# Nanobody variants against vacuolar protein-sorting-associated protein 25

Target sequence: MSTQDKFEMPWQYSFPPFFTLQPNLDTRKLQLDAWCALVLSYFRTHRLCVIDVNESQSSPLFSNTTLNRKLSPETISVILDELRKTGNLEWIDKNKRRAWVLWKSVDEWAKVLYRWV

Starting nanobody (both chains are numbered sequentially): QVQLVESGGGLVQPGGSLRLSCVASGFTFSNSILNWFRQAPGKEREFVAGVLWSSGTAYYADSVKGRFTVSRDDAKNTVYLQMNSLKPEDTGVYYCKRHYGFSGNGLWGQGTQVTVSS

Predicted starting complex, target first:
Amino acid sequence: MSTQDKFEMPWQYSFPPFFTLQPNLDTRKLQLDAWCALVLSYFRTHRLCVIDVNESQSSPLFSNTTLNRKLSPETISVILDELRKTGNLEWIDKNKRRAWVLWKSVDEWAKVLYRWV
Amino acid sequence: QVQLVESGGGLVQPGGSLRLSCVASGFTFSNSILNWFRQAPGKEREFVAGVLWSSGTAYYADSVKGRFTVSRDDAKNTVYLQMNSLKPEDTGVYYCKRHYGFSGNGLWGQGTQVTVSS
């Protein structure tokens, strides 16, 4: 039985600079890649499909109370836009409050939704 | 090919100091994060200190804050861990770990033994 049956936060979550949008553009790209991977893994493991931007600001995903660090709303928006650019997020609302988090490929989601309709 | 080699461990009395080195080869240090971990006998590896190479930003476990300092030398592809005011509970094998940016997997060195005993 794997010790990884439950979601454990990755090492980046314990690294305080991870919660501050990095000014160096090369470092920032790598930071955003890691955040995108974390968001997808978190949503997949918890079987979550929708993110609400306002509620997300207090989520354990984006707020590490042990480090007393959390993402700013601006940084959360940057991460969500990166996910949209890679096809892993689709806005539900025109005002960009709620979005589908697509941790399966579009084809995989179509198969799941198709069976249930 | 990347490699990490730790050195500088040894036997020291409580209150003493040691300086550990971790030499990296086979990659550039741009976009690297270098972390120090330690493992006491019968215990799991625990985070000690780390540095974000691009900015030099360092961070520390609470148990070592104020006693340990991490630093880097770009020219030598080396990260250091200066350990002061050593305590018996600091005893263990110290490992260097490198991540490319914020990547999930990392490269481990083979470790260097630190023993703090009177």
């Amino acid at each position: 039985m794997s010790t990884q049956d439950k979601f454990e936060m990755p090492w980046q979550y314990s690294f305080p600079p991870f919660f501050t949008l990095q000014p160096n553009l090369d470092t920032r790209k790598l930071q955003l890649d890691a955040w995108c991977a974390l968001v997808l893994s978190y949503f997949r493991t918890h079987r979550l499909c929708v993110i609400d931007v306002n509620e997300s600001q207090s989520s354990p995903l984006f707020s590490n109370t042990t480090l007393n660090r959390k993402l700013s709303p601006e940084t959360i928006s940057v991460i969500l836009d990166e996910l949209r650019k890679t096809g892993n997020l689709e806005w539900i609302d025109k005002n960009k409050r709620r979005a589908w988090v697509l941790w399966k490929s579009v084809d995989e989601w179509a198969k799941v939704l198709y069976r249930w309709v | 090919q990347v490699q990490l080699v730790e050195s500088g461990g040894g036997l020291v009395q409580p209150g003493g100091s040691l300086r550990l080195s971790c030499v990296a080869s086979g990659f550039t240090f741009s976009n690297s994060i270098l972390n120090w971990f330690r493992q006491a006998p019968g215990k799991e590896r625990e985070f000690v200190a780390g540095v974000l190479w691009s900015s030099g930003t360092a961070y520390y476990a609470d148990s070592v804050k104020g006693r340990f300092t991490v630093s880097r030398d770009d020219a030598k592809n080396t990260v250091y861990l200066q350990m002061n005011s050593l305590k018996p509970e600091d005893t263990g094998v110290y490992y260097c770990k490198r991540h490319y940016g914020f990547s999930g997997n990392g490269l481990w060195g083979q470790g260097t033994q630190v023993t703090v005993s009177s």

All structures and outcomes here are computed rather than measured, with each effect judged by comparing predicted interfaces.

## 1. What does G104→T do in the nanobody's CDR3?

Result: The variant is predicted to bind better and becomes the running best. Like the glycine, T104 only grazes target W11 and Q12. Elsewhere, binder F102 gains packing against target Q22, while binder N31 loses its packing against target L30. Threonine restricts the backbone more than glycine, so it may help by steadying the loop.

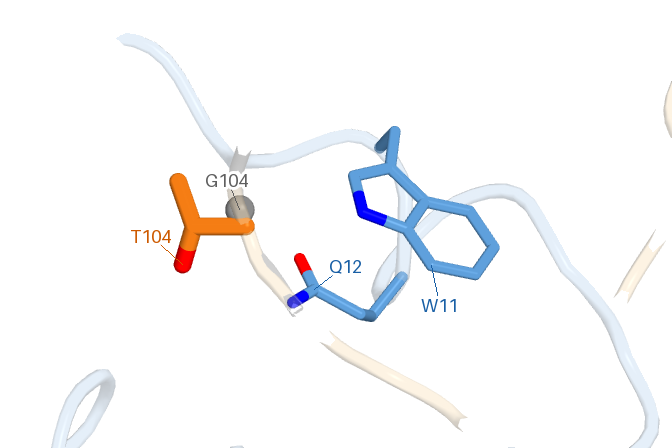
G104→T beside target W11 and Q12, with old side chains in gray, new ones in orange and target residues in blue. Here and below, any dashes link polar atoms that lie close in one sampled model; the text follows the consensus of the predictions, so the two can differ.

## 2. How do N31→T in CDR1 and Y100→G and G101→I in CDR3 fare?

Result: Together they are predicted to diminish binding sharply, and no reliable pose emerges. In the running best, Y100 rests on target L30, N31 brushes target D26, and G101 skims target W11 and L30. Removing the ring or crowding the glycine's position could each be costly.

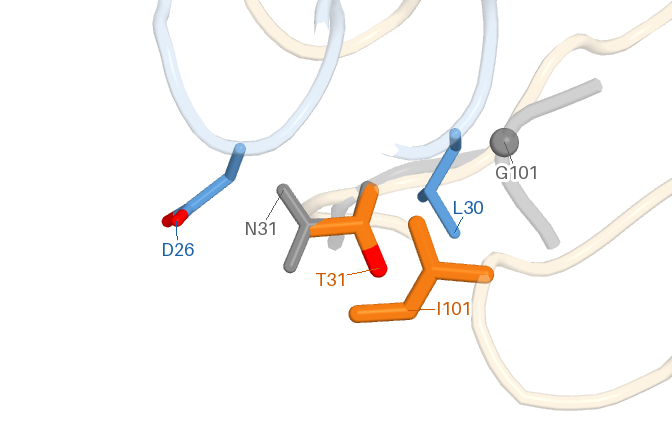
G101→I and N31→T, overlaid on the earlier pose, with target D26 and L30.

## 3. What follows from V51→F and Y59→M in CDR2?

Result: This pair is predicted to bind far worse, and the model cannot place it with confidence. V51 has no lasting target contact, whereas Y59 lies against target F15, P16 and P17. Aromatic rings pair well with prolines, so flexible methionine may be a poor substitute, though the bulky F51 could also be responsible.

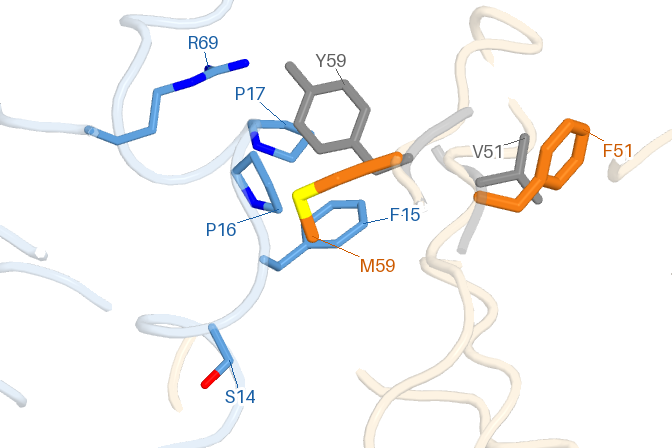
Y59→M and V51→F, overlaid on the earlier pose, with target S14, F15, P16, P17 and R69.

## 4. What about S30→K and N35→F in CDR1, with V51→L in CDR2?

Result: The combination is predicted to boost binding, and all three mutations enter the running best. Where N35 only grazed target W11 and F15, F35 packs against both, and binder T104 gains a backbone hydrogen bond to W11. K30 comes just within reach of target D26, while L51 makes no lasting contact. Matching aromatic with aromatic is the likeliest gain, although F35 is not tested alone.

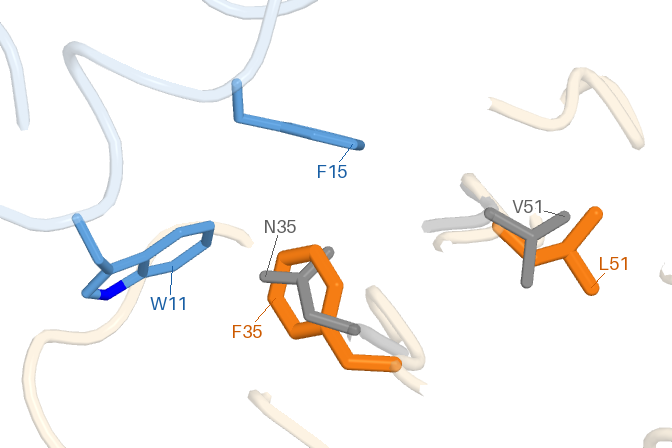
N35→F and V51→L with target W11 and F15.

## 5. What happens with Y100→Q in CDR3?

Result: The variant is predicted to bind worse and is set aside. Tyrosine packs against target L30, but glutamine hardly reaches it. A broad ring probably covers this helical leucine better than a slim, polar side chain can.

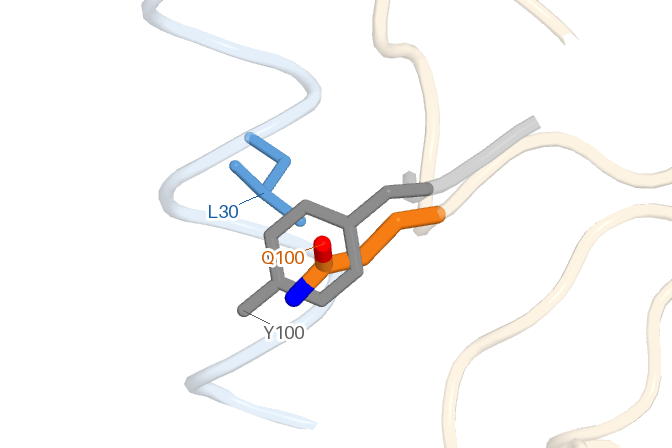
Y100→Q beside target L30.

## 6. How does CDR2 respond to L52→D and S54→G?

Result: Predicted binding is far worse, with no dependable pose. In the running best, L52 sits against target P17 and S54 against target N24. Aspartate would put a charge beside a nonpolar ring, and glycine removes the serine side chain; either could explain the loss.

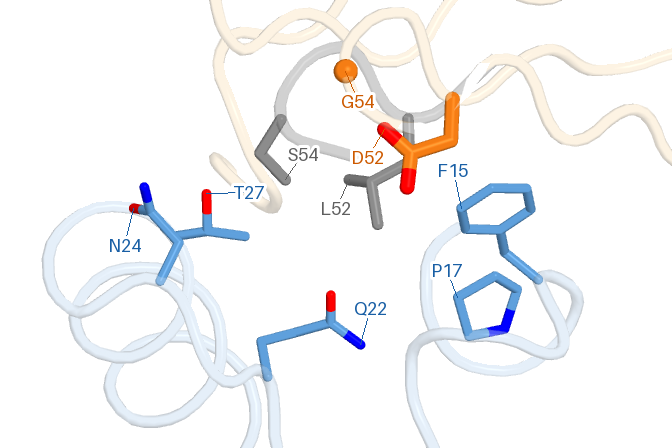
L52→D and S54→G with target F15, P17, Q22, N24 and T27.

## 7. What if T104→G restores the original CDR3 residue?

Result: The reversal is predicted to diminish binding greatly, so T104 stays. Its backbone hydrogen bond to target W11 gives way to glancing contact with W11 and Q12. Glycine can also form backbone bonds, which suggests that threonine helps by holding the loop in a suitable shape.

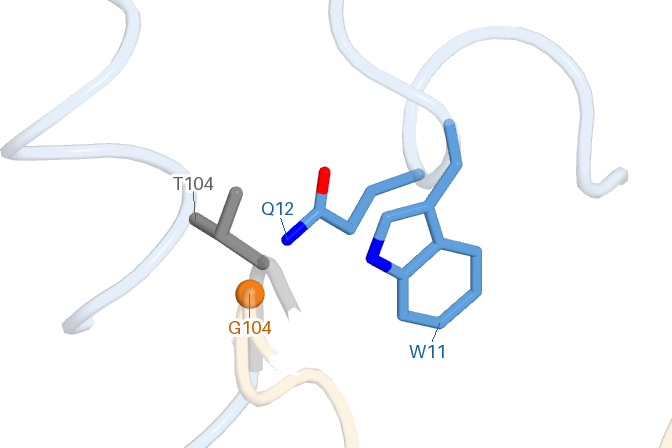
T104→G beside target W11 and Q12.

## 8. What does L52→H do in CDR2?

Result: This variant is predicted to bind worse, and leucine is retained. Histidine keeps the packing against target P17, adds packing against F15 and forms a hydrogen bond to Q22. These gains do not explain the outcome, though partly burying a polar ring may carry a cost.

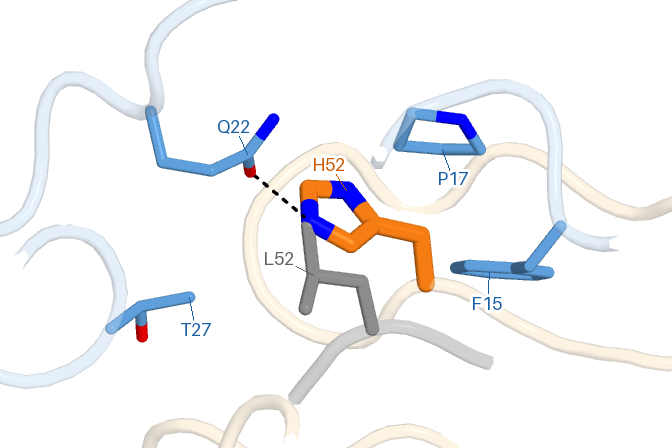
L52→H with target F15, P17, Q22 and T27.

## 9. How do I33→V in CDR1 and L52→G and Y59→F in CDR2 fare?

Result: The trio is predicted to bind far worse, and its position on the target is uncertain. Each mutation trims a contacting side chain: I33 meets target W11 and F15, L52 meets P17, and Y59 spans F15 through P17. Thinner coverage of this nonpolar patch is a plausible cause.

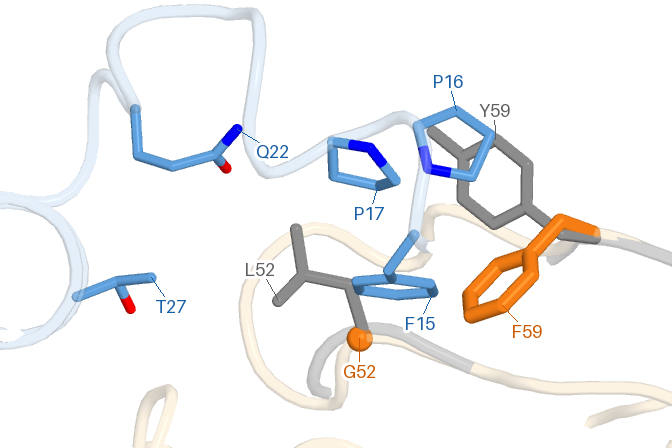
Y59→F and L52→G, overlaid on the earlier pose, with target F15, P16, P17, Q22 and T27.

## 10. What comes of K30→G and I33→L in CDR1, with H99→L in CDR3?

Result: A steep fall in binding is predicted, without a trustworthy pose. In the running best, I33 and H99 both press on target W11, I33 also meets F15, and K30 just brushes target D26. Leucine is hydrophobic but may be the wrong shape here; the individual effects cannot be separated.

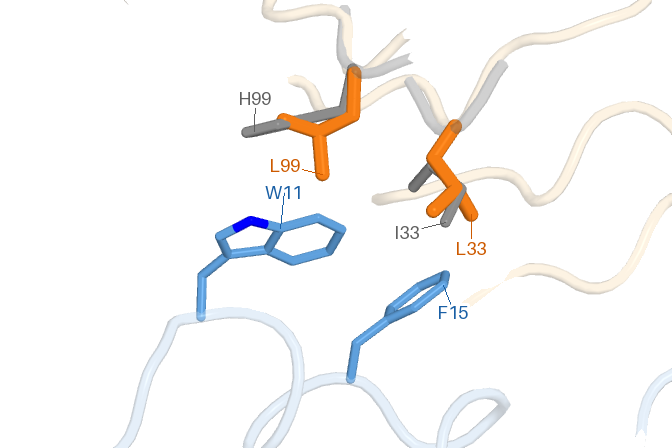
H99→L and I33→L, overlaid on the earlier pose, with target W11 and F15.

## 11. What is the effect of N31→D in CDR1?

Result: This single mutation is predicted to diminish binding severely, leaving no convincing pose. N31 only skirts target N24, D26 and T27. Aspartate is nearly the same size, so repulsion between its negative charge and D26 is a reasonable inference.

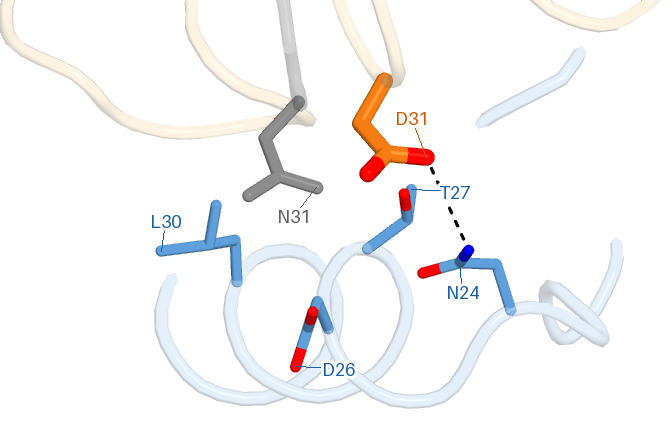
N31→D with target N24, D26, T27 and L30.

## 12. How does I33→Q in CDR1 turn out?

Result: The variant is predicted to bind far worse and is dropped. Glutamine still packs against target W11 and F15, but binder T104 loses its backbone hydrogen bond to W11. A polar amide probably suits these aromatic rings less well than isoleucine and may unsettle nearby CDR3.

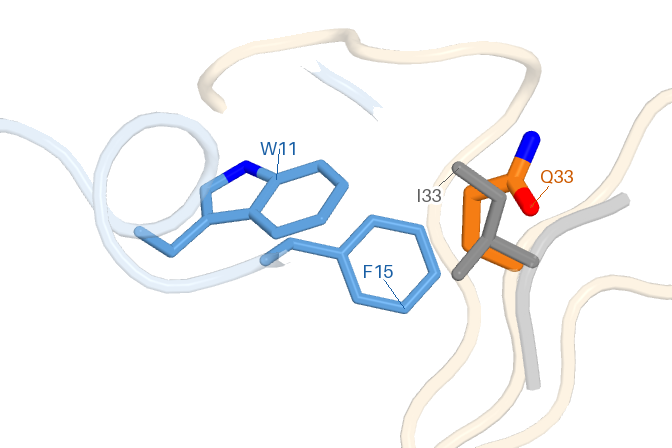
I33→Q beside target W11 and F15.

## 13. What about Y59→N in CDR2, with F102→I and S103→G in CDR3?

Result: These mutations are predicted to diminish binding greatly, and the model finds no clear placement. In the running best, F102 nestles among target Q12, F15, F18, L30 and Q31, with a backbone hydrogen bond to Q12. S103 makes a backbone bond to target W11, and Y59 covers F15 through P17. Losing both rings while loosening the loop probably removes much of the fit.

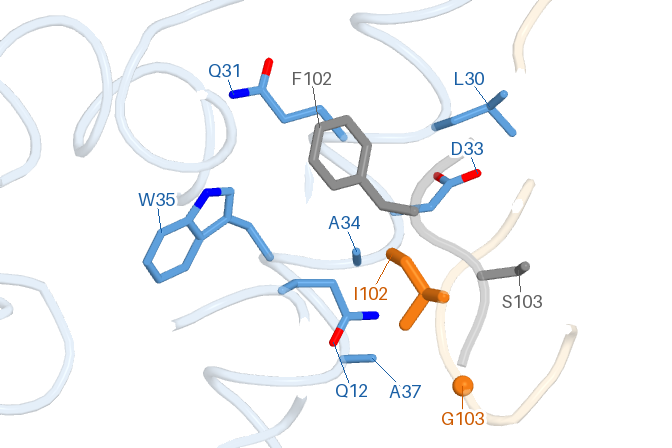
F102→I and S103→G, overlaid on the earlier pose, with target Q12, L30, Q31, D33, A34, W35 and A37.

## 14. What do N31→H in CDR1 and S103→W in CDR3 do?

Result: The pair is predicted to bind far worse, with its pose unresolved. Both mutations enlarge small residues: N31 near target N24, D26 and T27, and S103 at its backbone hydrogen bond to target W11. Tryptophan may not fit so close to the target, but histidine could contribute too.

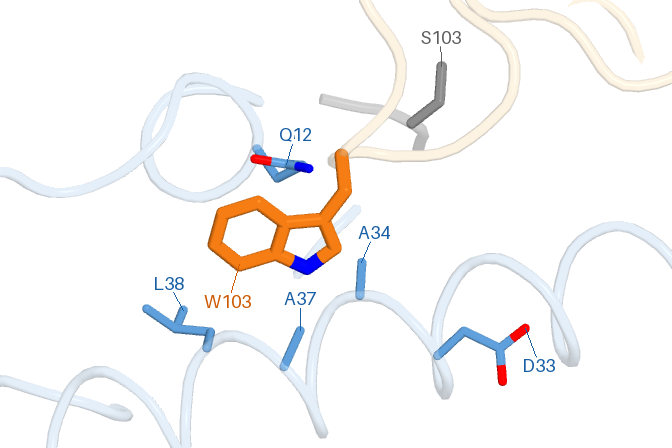
S103→W, overlaid on the earlier pose, with target Q12, D33, A34, A37 and L38.

## 15. How do L52→I and T57→S in CDR2 fare?

Result: This variant is predicted to bind better and takes over as the running best. I52 keeps leucine's contact with target P17 and adds F15, while neither residue at binder position 57 touches the target steadily. Histidine also reached F15, so any benefit from I52 probably depends on its nonpolar, branched shape. A contribution from S57 remains possible.

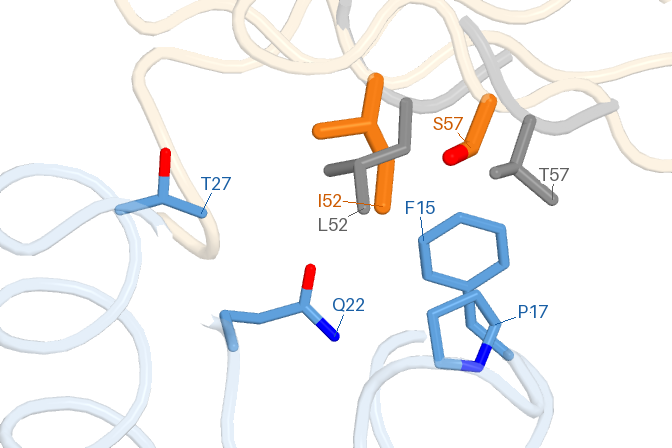
L52→I and T57→S with target F15, P17, Q22 and T27.

## 16. What if K30→S and F35→N in CDR1 and T104→G in CDR3 restore starting residues?

Result: Predicted binding is much worse, so none is adopted. Close packing of binder position 35 against target W11 and F15 fades to a light touch, and position 104 loses its backbone hydrogen bond to W11. Neither K30 nor S30 has a lasting contact here. Since T104→G is costly alone in variant 7, the share due to F35→N is unclear.

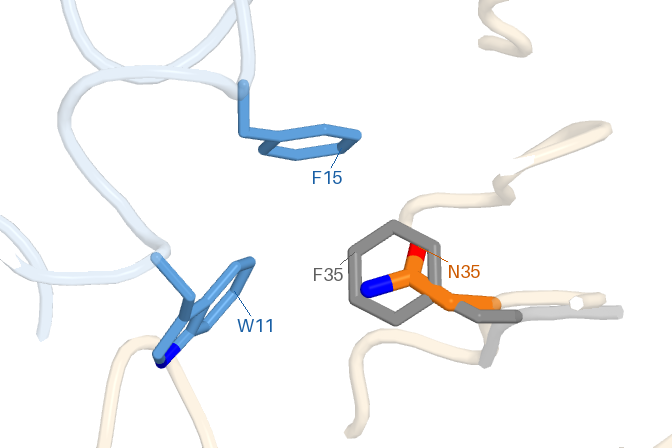
F35→N beside target W11 and F15.

## 17. What follows from F35→M in CDR1, with H99→V and G101→M in CDR3?

Result: The combination is predicted to bind far worse and yields no credible pose. In the running best, F35 and H99 both lean on target W11, F35 also meets F15, and G101 skims W11 and L30. Removing rings from around the tryptophan, or adding bulk at the glycine, may spoil the fit.

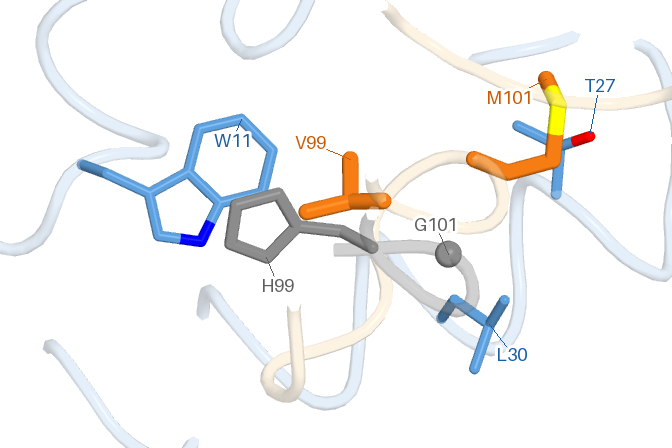
G101→M and H99→V with target W11, T27 and L30.

## 18. How do N31→D in CDR1 and Y59→F in CDR2 turn out?

Result: Together they are predicted to diminish binding sharply, with no settled pose. N31 lightly touches target D26 and L30, while Y59 packs against target F15 and P17. N31→D alone is very costly in variant 11 and could account for this, leaving the value of the tyrosine's hydroxyl unknown.

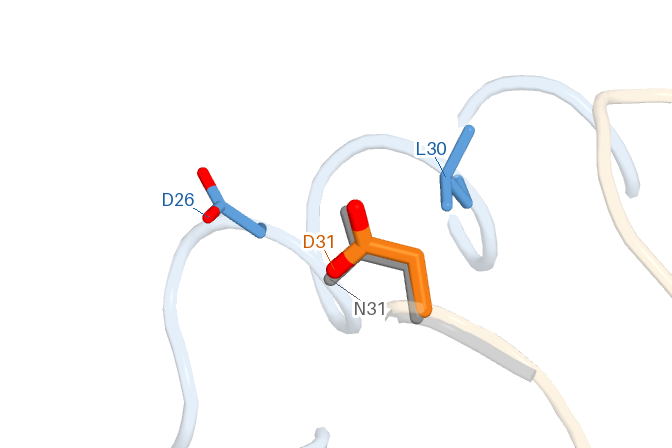
N31→D, overlaid on the earlier pose, with target D26 and L30.

## Which design is best overall?

Variant 15 carries S30→K, N35→F, V51→L, L52→I, T57→S and G104→T. It is predicted to bind far better than the starting nanobody, and its modelled interface is moderately confident.

Final sequence: QVQLVESGGGLVQPGGSLRLSCVASGFTFKNSILFWFRQAPGKEREFVAGLIWSSGSAYYADSVKGRFTVSRDDAKNTVYLQMNSLKPEDTGVYYCKRHYGFSTNGLWGQGTQVTVSS

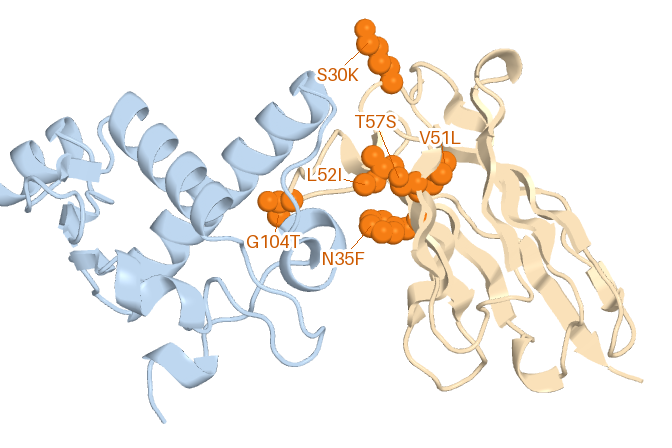
The final complex, with the target in pale blue, the binder in pale orange and side chains that differ from the start as orange spheres.

## What does this target want from a binder?

The predictions favor close, largely nonpolar packing around target W11, F15 and P17. Branched isoleucines at binder positions 33 and 52 and rings at F35, Y59 and H99 supply it, although those rings are only changed alongside other mutations.

In CDR3, the favored design lays aromatic Y100 on target L30 and sets F102 among target Q12, F15, F18, Q22 and Q31. Backbone hydrogen bonds link F102 to Q12, and S103 and T104 to W11, with threonine clearly preferred over glycine at 104. In CDR2, small, polar S54 touches target N24 and hydrogen-bonds to T27.

The predictions argue against a negative charge at binder position 31 and against polar replacements at 33, 52 or 100. Extra bulk at 101 or 103 also looks risky, though that evidence comes only from combined mutations.